The target was a FeoA family protein from Eubacteriales.

Target sequence: MTLDSVKRGQRVKILSIPDDMIRTQAIRFGIAEGAVVTCREIVPAGPVVISLHNQEIAIGRKLAKNIMVEAVVSSPEKALPDKIE

Starting antibody Fv, numbered sequentially along each chain: VH: EVQLVESGPALVKPTQTLTLTCSFSGFSLSSPGIALSWIRQPPGKALEWLALILDLKRPDYITYSSSLKTRLTISKDTSKSQVVLTMTNMDPVDTATYYCARVRLDDDGAPTGMDLWGRGTLVTVSS VL: QPVLTQPPSASGTPGQRVTISCSGSSSNFENLYISWYQQVPGTAPKLLIYGNNKRPSGVPDRFSGSKSATSASLAISGLQSEDEADYYCAASDAFIVTDTVFGGGTKLTVL

The structures and outcomes we will walk through are a model's predictions, plausible but never checked by experiment.

## Variant 1

Bottom line on heavy-chain Asp108 to Asn with light-chain Ala94 to Tyr: much poorer predicted binding. Asp108 had made a backbone hydrogen bond with target Arg61 and a salt bridge with target Lys65, while the Ala94 backbone had bonded to target Lys62. The variant could not be placed reliably, so no new contacts explained the loss.

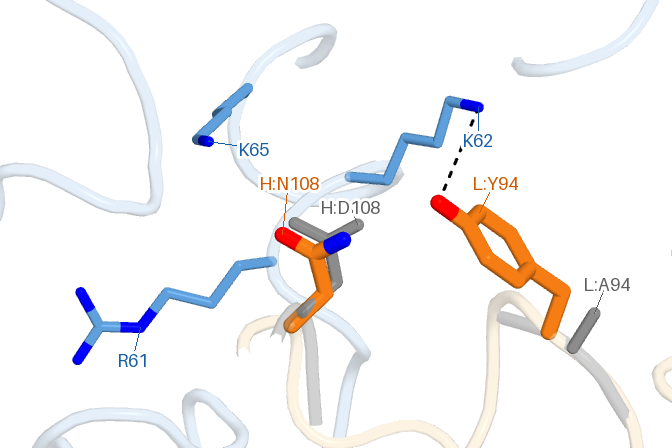
Heavy-chain Asp108 to Asn and light-chain Ala94 to Tyr, with old side chains gray, new ones orange, and target Arg61, Lys62 and Lys65 blue. The close-ups each come from a single predicted structure, whose polar contacts are dashed; the text goes by what most predictions agree on, which may be fewer bonds.

## Variant 2

With heavy-chain Asp108 to Ser and light-chain Phe95 to Thr, modelled binding was sharply diminished. The Phe95 ring had rested against target Gln25, Lys62 and Leu63. Threonine was perhaps too small to cover that patch, but the variant's position was uncertain and either replacement could have been responsible.

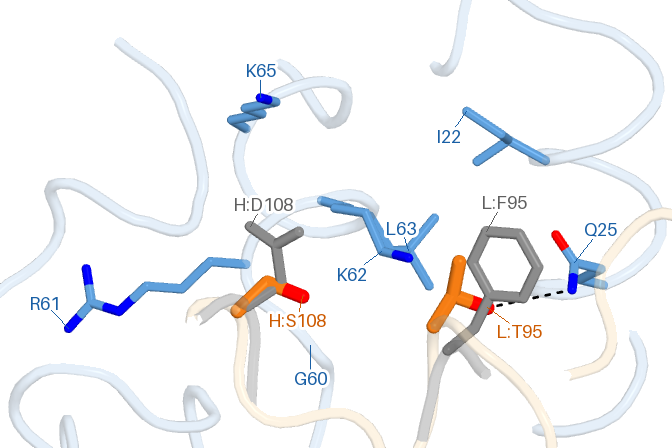
Light-chain Phe95 to Thr and heavy-chain Asp108 to Ser, near target Gln25, Arg61, Lys62 and Leu63.

## Variant 3

The binder was altered by heavy-chain Pro59 to Leu and light-chain Asp99 to Glu, and its predicted grip tightened greatly. Proline had touched only target Arg40, whereas leucine also reached Glu41 and Val49. Neither acid at light-chain 99 made lasting contact, so leucine's longer nonpolar side chain was the likelier cause, though it was not tested alone. Notice that the gain came even as heavy-chain Asp108 lost its bridge to target Lys65. This variant became the parent sequence.

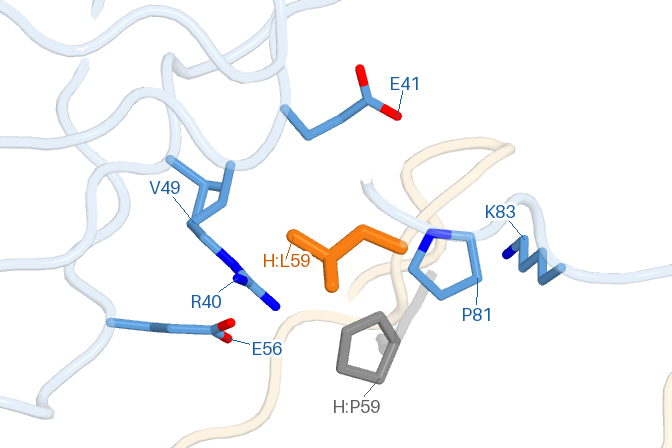
Heavy-chain Pro59 to Leu, beside target Arg40, Glu41 and Val49.

## Variant 4

The verdict on heavy-chain Leu56 to Glu and Tyr61 to Leu was far poorer computed binding than for the new parent sequence. Tyr61 had lain across target Val49, Glu56, Ile57 and Ala58, hydrogen bonding to the Ala58 backbone, and Leu56 had touched target Glu41. No trustworthy arrangement emerged, but losing the ring and putting an acid beside an acid were both plausible costs.

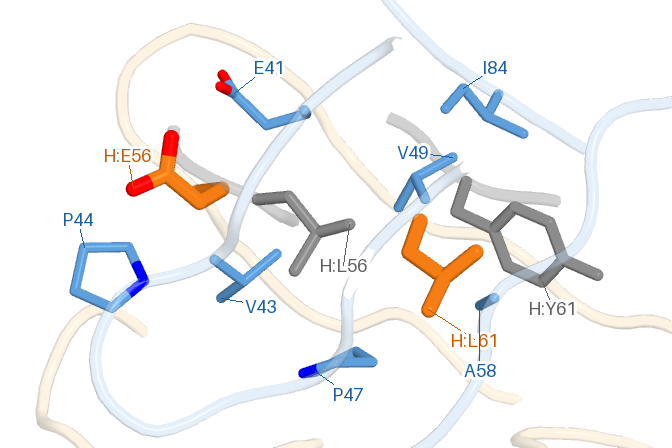
Heavy-chain Tyr61 to Leu and Leu56 to Glu, near target Glu41, Val49 and Ala58.

## Variant 5

In the variant carrying heavy-chain Tyr61 to Glu and light-chain Asn31 to Asp, expected binding was greatly diminished. Glutamate kept only the tyrosine's packing against target Ala58 and sat near target Glu56, which probably repelled it. Light-chain Asp31 added a hydrogen bond to its existing partner, target Gln25, apparently too little to compensate.

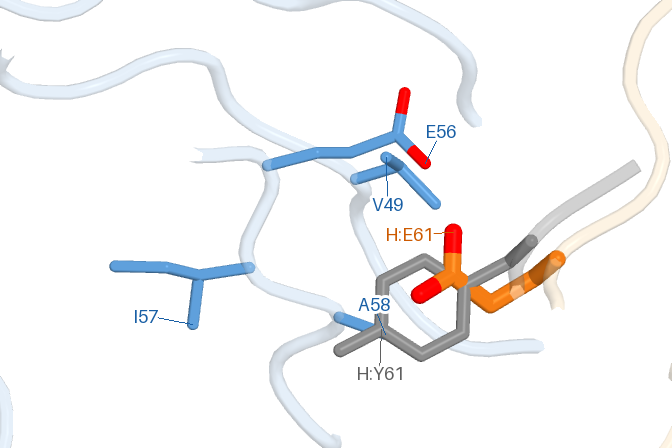
Heavy-chain Tyr61 to Glu, facing target Val49, Glu56, Ile57 and Ala58.

## Variant 6

Next came heavy-chain Asp106 to Glu and light-chain Val97 to Asn, which loosened the modelled grip severely. Heavy-chain 106 lost its salt bridge with target Lys62. Valine had fitted against target Pro47 and Ala58, pairing backbones with the latter, while asparagine only grazed target Phe29 and Ala58. The antibody shifted, possibly because a polar amide suited that nonpolar spot poorly.

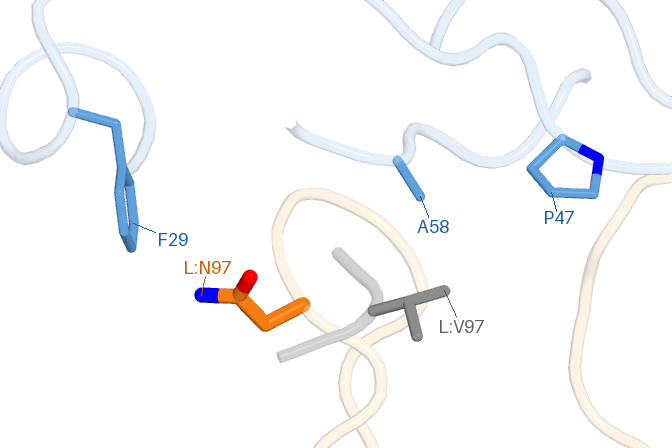
Light-chain Val97 to Asn, beside target Phe29, Pro47 and Ala58.

## Variant 7

Bottom line on heavy-chain Asp108 to Pro with light-chain Asn28 to Glu: poorer predicted binding. Proline kept the backbone bond to target Arg61, and Glu28 traded a hydrogen bond with target Gln25 for a salt bridge with target Arg28. The cost may have lain nearby, since target Lys62 lost its bonds to both heavy-chain Asp106 and light-chain Ala94.

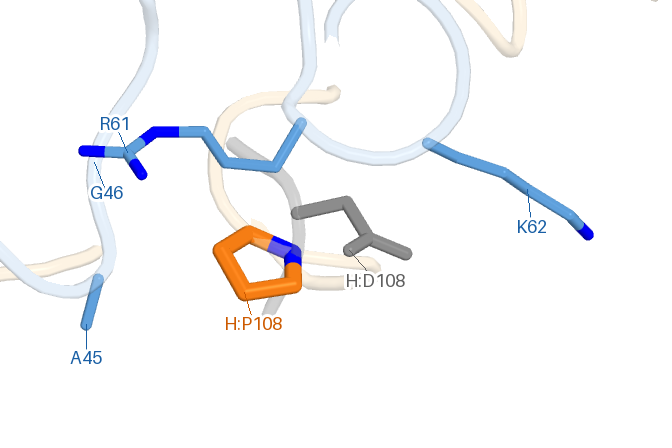
Heavy-chain Asp108 to Pro, near target Ala45, Arg61 and Lys62.

## Variant 8

With heavy-chain Arg58 to Asp and Tyr61 to Asp, computed binding fell steeply. Asp58 turned a like-charge encounter with target Arg8 into a salt bridge, although it now sat near the target's acidic Glu41. Asp61 lost all of tyrosine's contacts and faced target Glu56, which likely outweighed the new bridge.

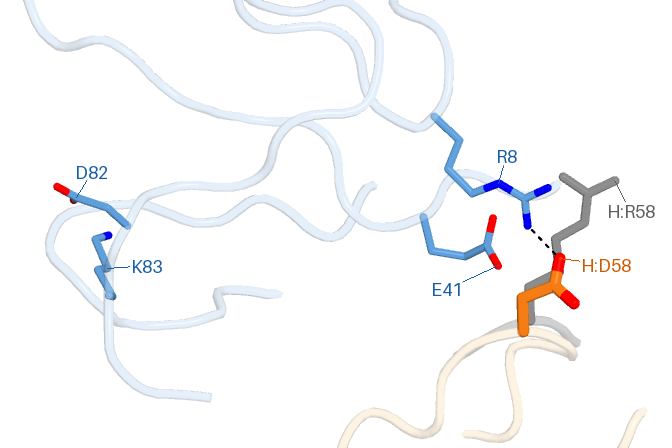
Heavy-chain Arg58 to Asp, among target Arg8, Glu41, Asp82 and Lys83.

## Variant 9

The binder received heavy-chain Leu56 to Phe and light-chain Ile96 to Asp, and its expected grip became far looser. Phenylalanine reached beyond target Glu41 to Val43 and Pro44. But isoleucine had nestled among target Phe29, Ile57, Ile59 and Leu63, and aspartate merely brushed target Ala58. That hydrophobic cluster probably rejected the charge, and the antibody moved, losing bonds to target Arg61 and Lys62.

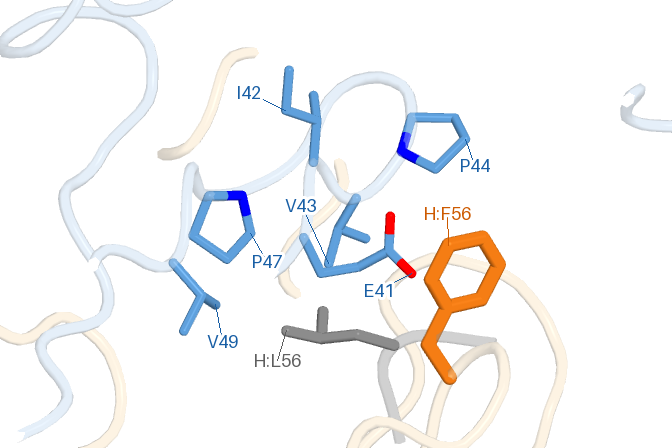
Heavy-chain Leu56 to Phe, beside target Glu41, Val43 and Pro44.

## Variant 10

The upshot of heavy-chain Lys57 to Asp and Arg58 to Trp was essentially unchanged predicted binding. The backbone bond at position 57 moved from target Lys83 to Glu41. Tryptophan lay against target Arg8 and Glu41 without arginine's positive charge. These trades seemed to cancel, and the parent sequence was kept.

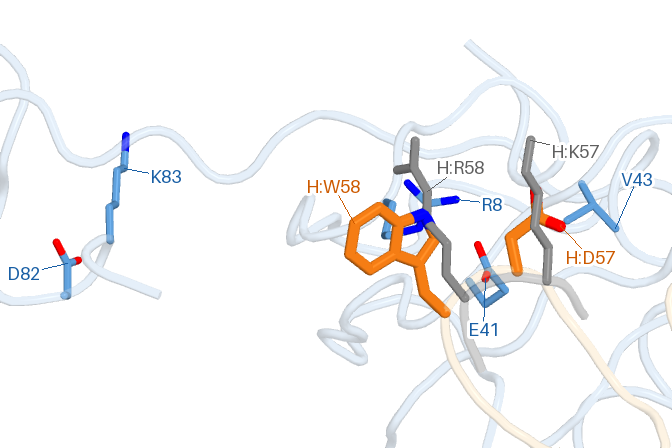
Heavy-chain Arg58 to Trp and Lys57 to Asp, near target Arg8, Glu41, Val43 and Lys83.

## Variant 11

For heavy-chain Tyr61 to Arg with light-chain Asn28 to Asp, modelled binding was heavily diminished. You might have expected arginine to pair with target Glu56, but it touched only target Ala58. Asp28 swapped a hydrogen bond to target Gln25 for a salt bridge with target Arg28. Since neither charge had served at heavy-chain 61, the missing tyrosine seemed to be the problem.

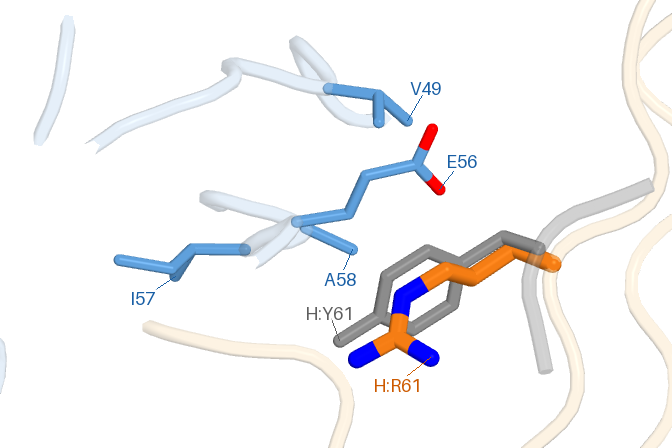
Heavy-chain Tyr61 to Arg, facing target Val49, Glu56, Ile57 and Ala58.

## Variant 12

The binder was altered by heavy-chain Asp55 to Pro and light-chain Ala94 to Glu, and its computed grip tightened. Alanine had offered target Lys62 only a backbone hydrogen bond. Glutamate made a salt bridge to that lysine, while heavy-chain Asp106 lost its own. Proline made no lasting contact, giving up a bridge to target Lys83 but removing an acid near target Glu85. Either replacement could have helped, and both entered the parent sequence.

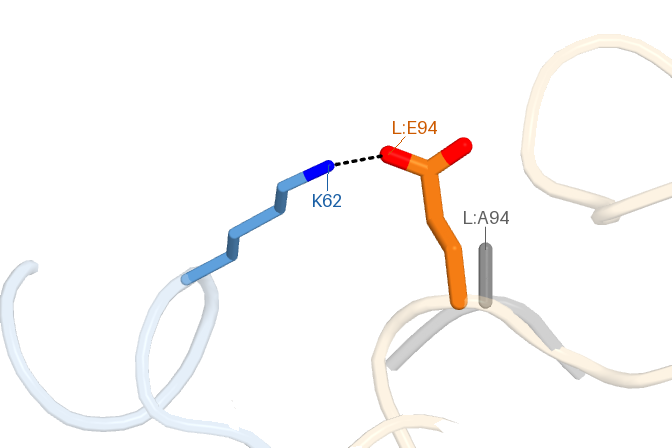
Light-chain Ala94 to Glu, beside target Lys62.

## Variant 13

Bottom line on heavy-chain Leu56 to Arg and Lys57 to Gln: much poorer expected binding. Where leucine had simply touched target Glu41, arginine bridged both that acid and target Glu56. Position 57, previously in glancing contact, gained a backbone bond to target Glu41 as heavy-chain Arg58 lost one, along with some packing. The contacts did not explain so large a drop.

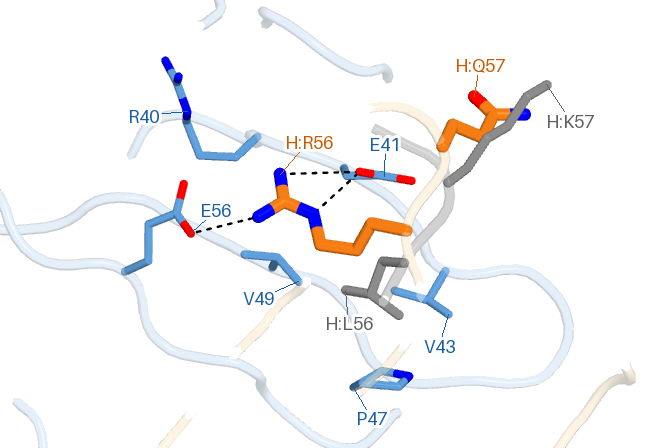
Heavy-chain Leu56 to Arg and Lys57 to Gln, near target Glu41, Val49 and Glu56.

## Variant 14

With light-chain Asn28 to Lys and Val97 to Asp, predicted binding was drastically diminished. Asn28 had only skimmed the target, whereas Val97 had sat firmly against target Pro47 and Ala58. Burying a charge there was the likelier trouble, though the model gave no dependable placement to confirm it.

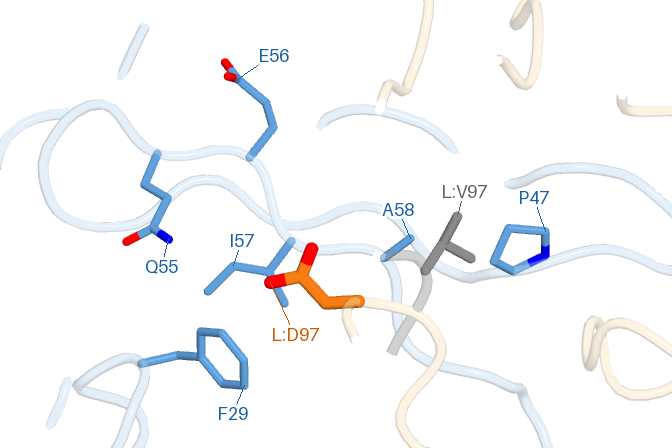
Light-chain Val97 to Asp, near target Phe29, Pro47 and Ala58.

## Variant 15

The binder took on heavy-chain Ala110 to Val and light-chain Ile96 to Val, and its modelled grip tightened. Val110 just reached target Gly60, where alanine had made no regular contact. Val96 kept only target Phe29 of isoleucine's partners. Meanwhile, heavy-chain Tyr61 gained a bond to the target's Glu56 backbone and light-chain Phe95 settled against target Gln25, although light-chain Tyr33 lost its bond to target Lys62. The smaller residue at 96 may have let its neighbours seat better, but the replacements were not separated. Both were kept.

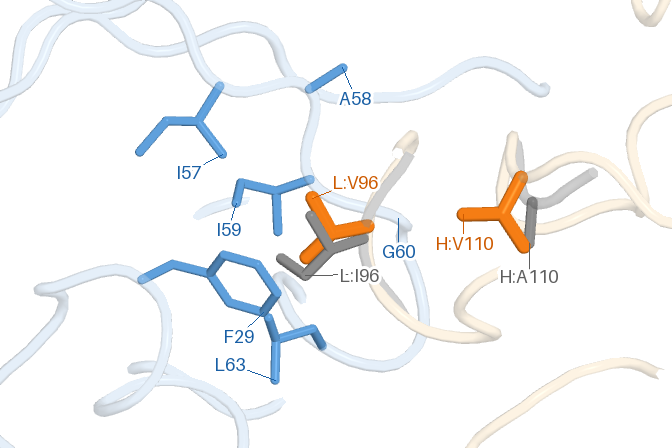
Light-chain Ile96 to Val and heavy-chain Ala110 to Val, near target Phe29, Ile57, Ile59, Gly60 and Leu63.

## What the target wanted

Variant 15 was the best overall, predicted to bind far better than the start. It carried heavy-chain Pro55, Leu59 and Val110, with light-chain Glu94, Val96 and Glu99.

Its sequence: VH: EVQLVESGPALVKPTQTLTLTCSFSGFSLSSPGIALSWIRQPPGKALEWLALILPLKRLDYITYSSSLKTRLTISKDTSKSQVVLTMTNMDPVDTATYYCARVRLDDDGVPTGMDLWGRGTLVTVSS VL: QPVLTQPPSASGTPGQRVTISCSGSSSNFENLYISWYQQVPGTAPKLLIYGNNKRPSGVPDRFSGSKSATSASLAISGLQSEDEADYYCAASDEFVVTETVFGGGTKLTVL

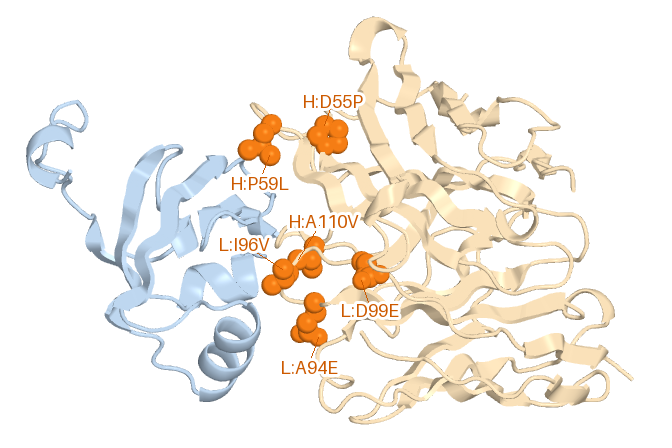
The whole final complex, with the target pale blue, the binder pale orange, and side chains that differ from the start as orange spheres.

So what should you take home? Replacements always came in pairs, so lessons about single positions remain inferences. The predictions favored tyrosine at heavy-chain 61, lying along the target strand from Glu56 to Ala58, and leucine at heavy-chain 59 against target Arg40 and Glu41. They also favored a nonpolar light-chain run: Phe95 against the target's helices, Val96 on target Phe29, and Val97 on target Pro47 and Ala58. Beside it, the light-chain acids Asp93 and Glu94 met target Arg28 and Lys62, respectively.

The predictions went against variants that replaced heavy-chain Tyr61, Leu56 or Asp108, or that put polar or charged side chains at light-chain 95 to 97. Heavy-chain 57 and 58 tolerated at least one pair of replacements. Above all, they favored keeping the aromatic and nonpolar contacts, since a new salt bridge never made up for losing the tyrosine.